A binder for this short-chain dehydrogenase from a Chloroflexota bacterium has to cover a surface on which nonpolar side chains lie close to acidic and basic ones, spread over helices, strands and loops. The chemical problem is to shield the nonpolar parts from water without burying an unpaired charge. All structures and outcomes described here are computed, and no binding has been measured.

Target sequence: MNQNPYKEDKLGIFKNKSIIVTGGALGIGAAASEAFAFEEGNVTIMDINDEAGRKIEKKILEKGGNVQYISADAGIGSGCKKIVEKAVSSYGGVDIVFNNVGIQPPDSYLDAVDLPEEVWDRILDVNLKSRFLMAKYSIPYMRERGGGVLIHTASVQGLQSMGGVSAYAATKGGDLSLVRQLSLDFAKDNIRVVAINPGAIDTPMVRNAILGTGGDLELELEKTAEAHPI

Starting binder, an 80-residue miniprotein: MRRIAIIVLRIPADRARRLLEELEEDARRGRRERAELRIEDDDDHTRVSLSLRNENGDEVRVYAIFEGDIAVLLIIIPLN

Computed backbone of the complex, before any changes:
């Protein structure tokens, strides 16, 4: 990646913010980690792919970003607790959790009759339970800082049309319900919980917001519930 | 202290390409200052960074990752 550091145009949008990215070693998670770090965020990357995690950590550090890669399994409570504690010890708290981790193992494209229970359990642990665990451990620290944001990436597009994805489908539905409940429970703490809904976001409103040609962006974002001011 | 909006989109890759092309074109037509597009291939995906100055004079960042038929965009917009 070759962002343009010589423009002196880093806005510092995330300066002094402590940001956790789950599943942050590859793909969406890595790109999010880089973007957060580029805007001066203090990033903790959680993943189990240590080779990729160390690679992205090195890349961000070489560009002058603040990052740490921590090997931990998001499907396990001690893993989620460890990540939050590392973010707090290194960066003083937690402001943003980008819940990106998710799996659909190659051996899991089986109907409900044939899907082994342990594969079902693993998918639920990683794709759904991890979001609960991250909220459980991070929200107390967000309260101490006067608020925070939990961002949930809900699905892999394309899997919705496939057969043999019952565990994945259940985690998608469960995650949407979890987002609504956490948002209700913690709104008084100035903690926002948002989910990415691909079908509702790709609209002229987003294009106009980027170009600055729309109306009141904050009002329009509140209508969608998919994008939130920090 | 400036607030920001973070918009995350997960859409088909061809839709994302069209969106990025439209954004770059519209920014150039509306201003003298050009949109900057940078493309990096990294292992098994392509990453695109688009920076533009919008009609309000604010710098907007769009980070796009293309993986097969899917793209994920992370859009960062300053709030007034």
């Amino acid at each position: 990646m070759n962002q343009n550091p010589y423009k002196e145009d880093k806005l510092g949008i995330f300066k002094n913010k402590s940001i956790i990215v789950t599943g942050g070693a590859l793909g969406i998670g890595a790109a999010a980690s880089e973007a957060f770090a580029f805007e001066e965020g203090n990033v903790t990357i959680m993943d189990i792919n240590d080779e990729a995690g160390r690679k992205i950590e090195k890349k961000i550090l070489e560009k002058g970003g603040n990052v740490q890669y921590i090997s931990a399994d998001a499907g396990i409570g001690s893993g989620c607790k460890k990540i939050v504690e590392k973010a707090v010890s290194s960066y003083g708290g937690v402001d943003i959790v980008f819940n990106n981790v998710g799996i659909q193992p190659p051996d899991s494209y089986l109907d409900a009759v044939d899907l082994p229970e342990e594969v079902w359990d693993r998918i639920l642990d990683v794709n759904l339970k991890s979001r609960f665990l991250m909220a459980k451990y991070s929200i107390p620290y967000m309260r101490e800082r006067g608020g925070g944001v939990l961002i949930h990436t809900a699905s892999v597009q394309g899997l919705q049309s496939m057969g043999g994805v019952s565990a994945y489908a259940a985690t998608k539905g469960g995650d949407l319900s979890l987002v609504r409940q956490l948002s209700l429970d913690f709104a008084k703490d100035n903690i926002r919980v948002v989910a990415i809904n691909p079908g509702a976001i790709d609209t002229p409103m987003v294009r106009n917001a980027i170009l600055g040609t729309g109306g009141d962006l904050e009002l329009e974002l509140e209508k969608t519930a998919e994008a939130h001011p920090i | 202290m400036r607030r920001i909006a973070i918009i995350v989109l997960r859409i088909p890759a061809d839709r994302a390409r069209r969106l990025l092309e439209e954004l770059e074109e519209d920014a150039r037509r509306g201003r003298r200052e050009r949109a900057e597009l940078r493309i990096e291939d990294d292992d098994d995906h392509t990453r695109v960074s688009l920076s533009l100055r919008n009609e309000n004079g604010d710098e907007v960042r769009v980070y796009a990752i293309f993986e097969g038929d899917i793209a994920v965009l992370l859009i960062i917009i300053p709030l007034n």

Each mutant is built on the best design so far and compared with it.

The mutant carrying L9->F and E55->N is predicted to be tolerated. In the binder's first strand, F9 keeps the leucine's contact with target I201 and extends to V206. In a binder loop, N55 lies against target G212 instead of T213 but retains the backbone hydrogen bond to L211, which needs no particular side chain. The pair brings no net gain and is not kept.

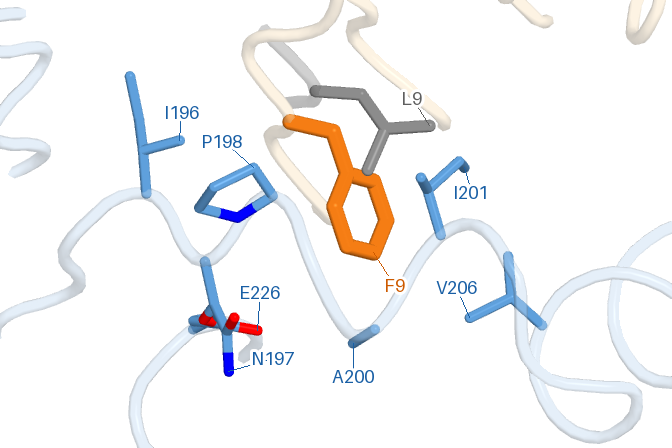
L9->F near target I201 and V206, with the old side chain in gray, the new one in orange and target residues in blue. Here and below, any dashes link polar atoms that lie close in one sampled model; some don't hold up in repeat predictions, and the text doesn't count them.

I65->R, in the fourth strand, is predicted to stabilize the complex greatly. The isoleucine touches only A31 of a target helix, whereas the arginine lies along A30 and A31 and forms a salt bridge with E34. Its hydrocarbon stem and charged tip plausibly suit a spot where small nonpolar residues adjoin an acid. Elsewhere, binder V8 gains a backbone hydrogen bond to target G199, while binder D26 loses its salt bridge to R207. This mutant becomes the best design so far.

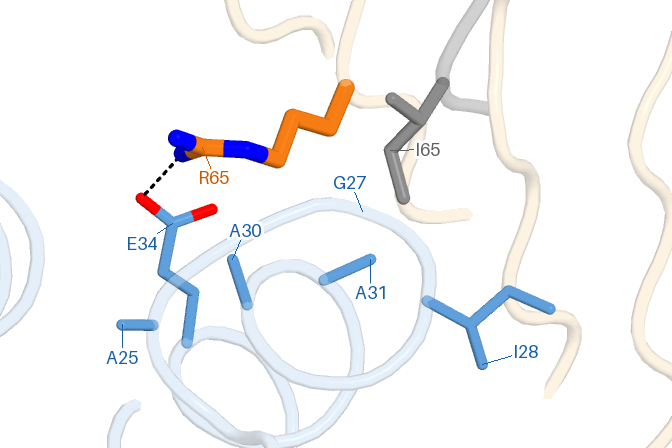
I65->R beside target A30, A31 and E34.

Combining R2->L with Y63->L is predicted to be damaging. Near the binder's N terminus, L2 settles against target F14, where the arginine only grazed I230. In the fourth strand, L63 still meets target A35 and F38 but loses the tyrosine's packing and hydrogen bond with E39. A leucine may cover this helix less well than a ring, although the two replacements cannot be separated. Both are dropped.

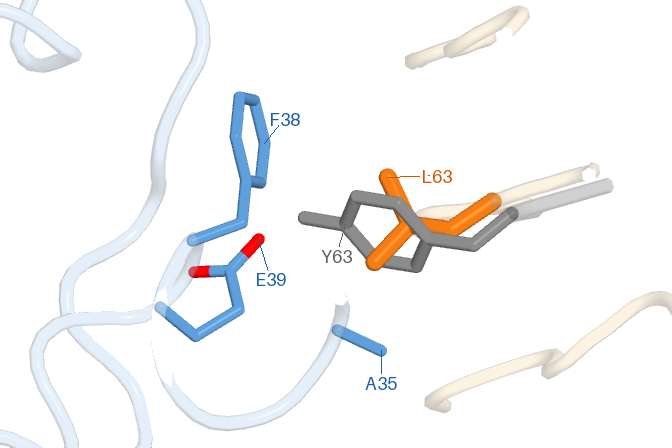
Y63->L opposite target A35, F38 and E39.

With L9->Q and I39->H, predicted stability is essentially unchanged. Q9 gives up the leucine's contacts with target G199 and D202, stays against V206 and hydrogen bonds to the backbone of I201, so a polar interaction may offset lost packing. Binder position 39, in the second strand, goes from brushing target Q3 to having no consistent partner. Neither replacement is carried forward.

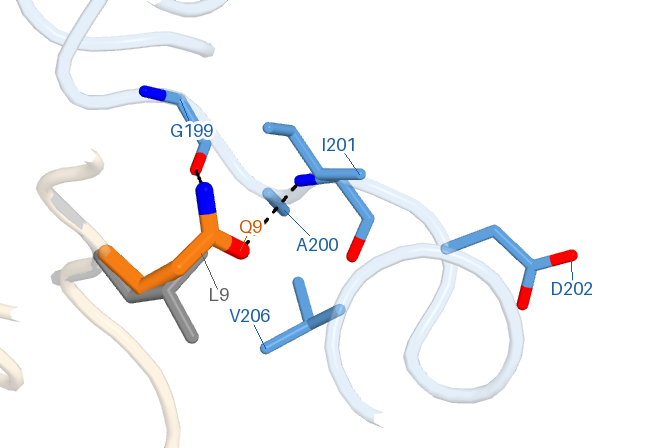
L9->Q among target G199, I201, D202 and V206.

Introducing L37->E and V72->E is predicted to be severely damaging, and the binder can no longer be placed reliably on the target. Beforehand, V72 in the fifth strand rests on target I28 and A31, while L37 in the second strand hardly reaches target N2. Burying a carboxylate against that nonpolar patch is a likely cause, but E37 could also contribute, perhaps by disturbing the binder's fold. The mutant is discarded.

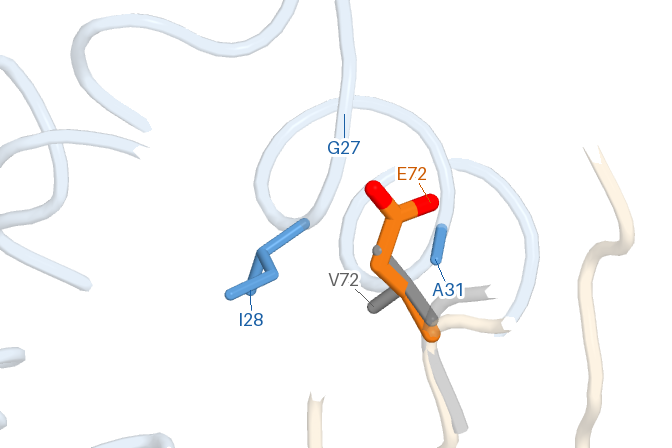
V72->E by target G27, I28 and A31.

The pair I6->L and Y63->F is predicted to be advantageous. In the first strand, L6 keeps contact with target I196 but not with F36 or I230. F63 covers target A35, F38 and E39 as the tyrosine did, without the hydrogen bond. Binder N56 gains a hydrogen bond to the backbone of target G212, but the reduced contacts at the replaced positions do not explain the improvement. Both replacements enter the best design so far.

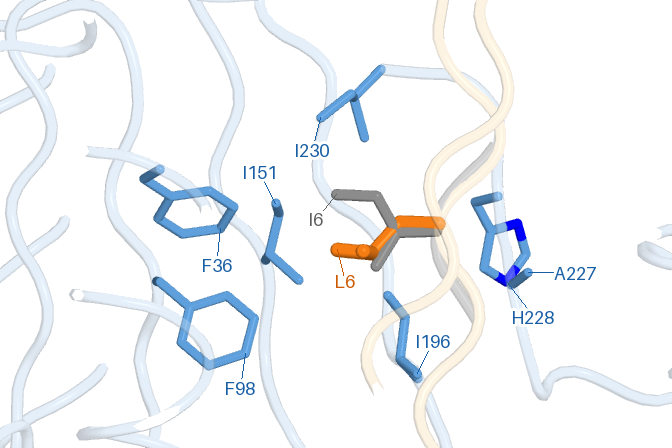
I6->L near target F36, I196 and I230.

R65->K is predicted to destabilize the complex. The lysine preserves the salt bridge to target E34 and the contact with A31 but no longer touches A30, and binder V8 loses its backbone hydrogen bond to target G199. Positive charge alone therefore seems insufficient, and the longer arginine with its broad guanidinium group may seat the binder better. R65 stays.

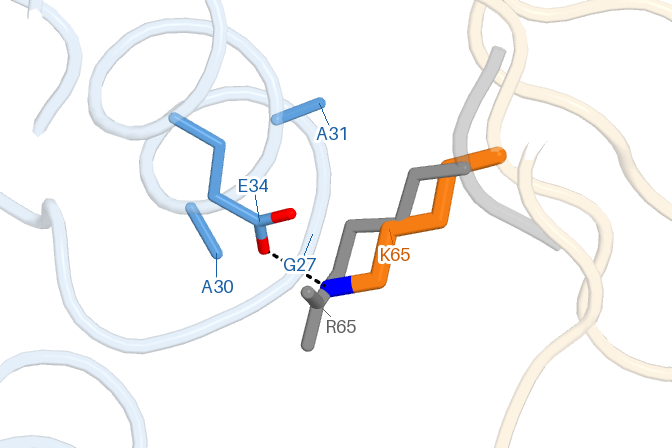
R65->K alongside target A30, A31 and E34.

The reversion F63->Y is predicted to be neutral. The hydrogen bond to target E39 returns, and the ring still covers A35, F38 and E39. The hydroxyl thus appears dispensable, perhaps because it only trades bonds to water for one to the target. This also points to I6->L as the likelier source of the earlier paired gain. F63 is retained.

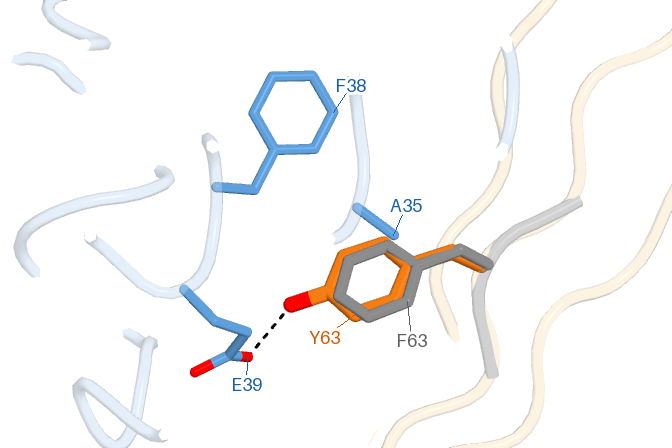
F63->Y facing target A35, F38 and E39.

Together, L37->M and I76->F are predicted to stabilize the complex. Neither residue at binder position 37 has a persistent target partner. In the fifth strand, F76 keeps the isoleucine's contacts with target I13 and F14 and adds A35 and F36, spanning a loop and a helix. Fuller coverage of this hydrophobic patch is a plausible explanation, though no mutant tests F76 without M37. The two are carried forward in the new best design so far.

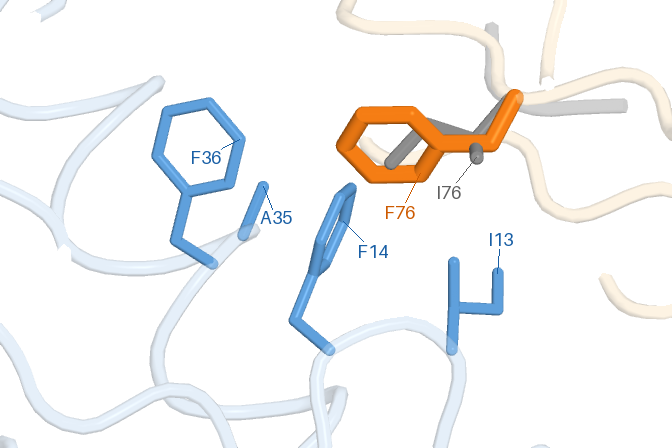
I76->F among target I13, F14, A35 and F36.

S49->T, in the third strand, is predicted to be tolerated. The serine only skims target D9 and F38, while the threonine, with its extra methyl group, rests against F38. That added contact is apparently too small to matter, and the serine remains.

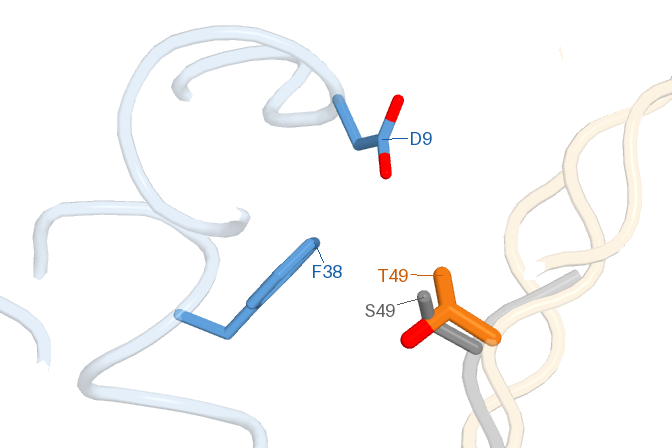
S49->T near target D9 and F38.

For D44->Q, in a binder loop, the predicted effect is damaging. The aspartate's salt bridge with target K55 becomes a hydrogen bond from a neutral amide, which probably attracts the lysine less strongly. Binder R15 also loses its salt bridge to target D202, so the cost may not be purely local. D44 is kept.

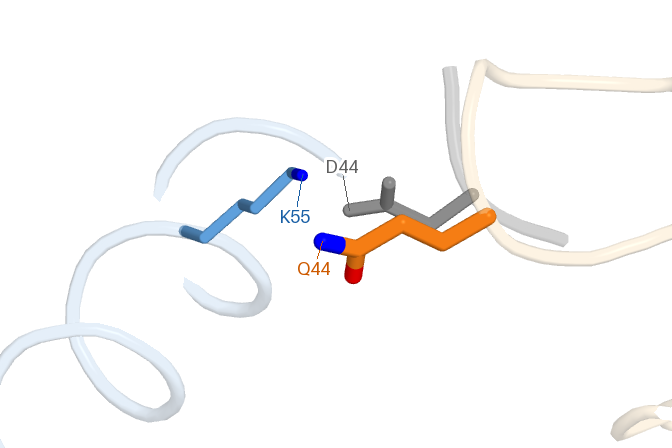
D44->Q next to target K55.

I77->K, in the fifth strand, is predicted to destabilize the complex. The isoleucine covers A209 and I210 on a target helix, whereas the lysine touches only A209, and nearby binder L79 loses contact with target L217. A flexible, charged side chain seems a poor substitute for a branched hydrocarbon on this nonpolar face. The replacement is rejected.

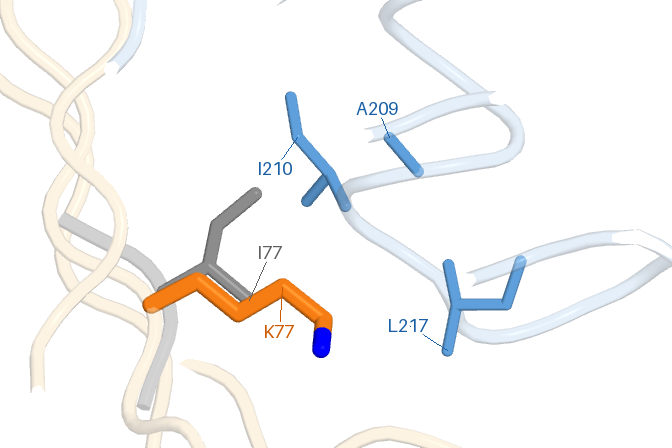
I77->K by target A209, I210 and L217.

Making R3->K and E22->G together is predicted to be tolerated. K3, in the N-terminal loop, loses the arginine's salt bridge to target E218 and only brushes I230. G22, in the binder's helix, cannot form the glutamate's salt bridge to target R207. These ion pairs appear to add little, possibly because water competes for them. The best design so far is unchanged.

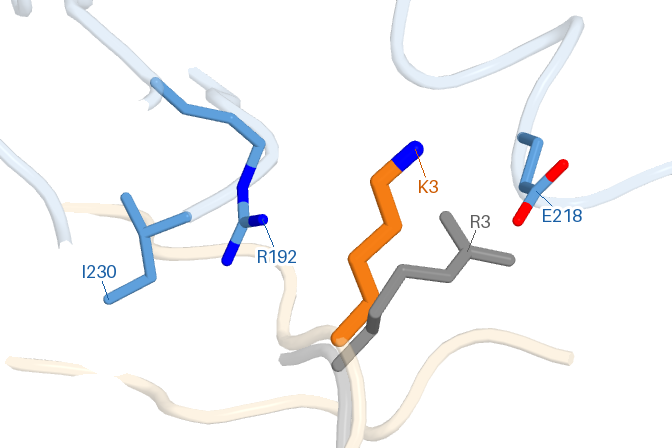
R3->K in the vicinity of target E218 and I230.

Little predicted change follows from R10->E with E59->P. Despite the charge reversal, position 10 in the first strand still makes a backbone hydrogen bond, now to target P198 instead of G199, and E10 also touches I28 and P198. In the fourth strand, P59 lies against target L11 as the glutamate did. Neither position seems to depend on its charge, and neither replacement is kept.

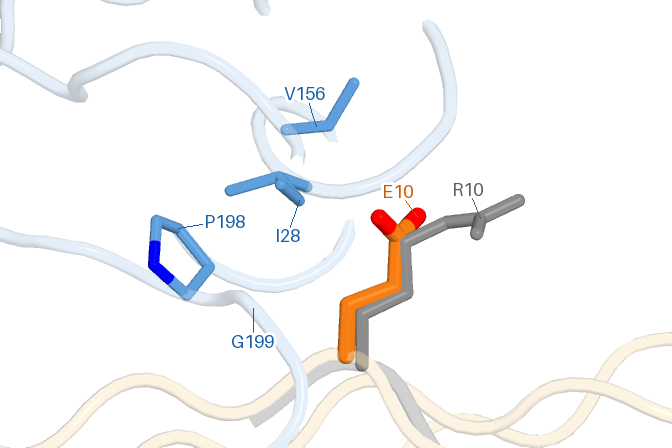
R10->E near target I28, P198 and G199.

The combination of E55->Q and E59->L is predicted to be tolerated. Q55 keeps the backbone hydrogen bond to target L211 and the contact with T213, but loses packing against L211 and G212. L59 meets target L11, as glutamate and proline do, so greater hydrophobicity brings no evident benefit in this pairing. The mutant is not adopted.

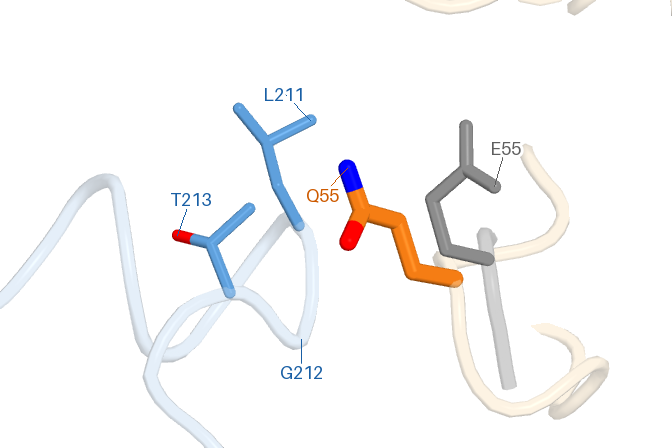
E55->Q beside target L211, G212 and T213.

The best design overall carries I6->L, L37->M, Y63->F, I65->R and I76->F. It is predicted to form a far more stable complex than the starting binder, and its interface is modelled with confidence.

Final sequence: MRRIALIVLRIPADRARRLLEELEEDARRGRRERAEMRIEDDDDHTRVSLSLRNENGDEVRVFARFEGDIAVLLIFIPLN

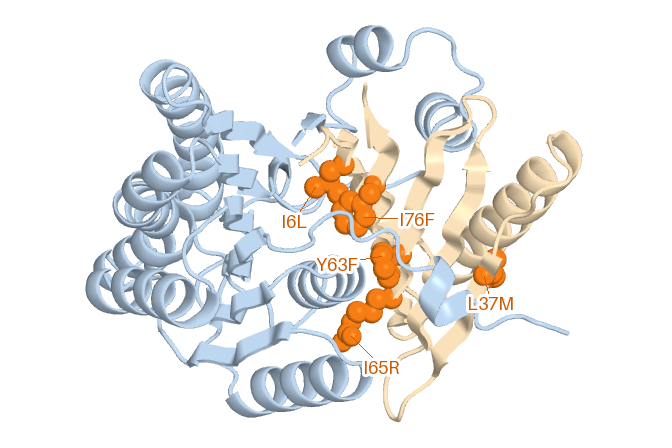
The final complex, with the target in pale blue, the binder in pale orange and side chains that differ from the start as orange spheres.

The predictions favor a binder whose sheet covers the target's hydrophobic patches, with matching charges beside them. The clearest preference is for arginine at binder position 65, lying across target A30 and A31 and pairing with E34, where isoleucine and lysine both fare worse. Aspartate at 44 suits target K55, and isoleucine at 77 suits A209 and I210. With less certainty, because they come from paired replacements, the predictions favor phenylalanine at 76 against target I13, F14, A35 and F36, leucine at 6 in the strand that meets H228 and I230, and a small nonpolar residue at 72 against I28 and A31. At 63, either phenylalanine or tyrosine serves to cover target A35, F38 and E39.

Binder positions 3, 9, 10, 22, 49, 55 and 59 accept the replacements tried, in some cases probably because their bonds run through the backbone. The changes to avoid are putting lysine at 77, exchanging R65 for lysine, neutralizing D44 and, more tentatively, putting an acid at 72 or 37 or removing the ring at 63.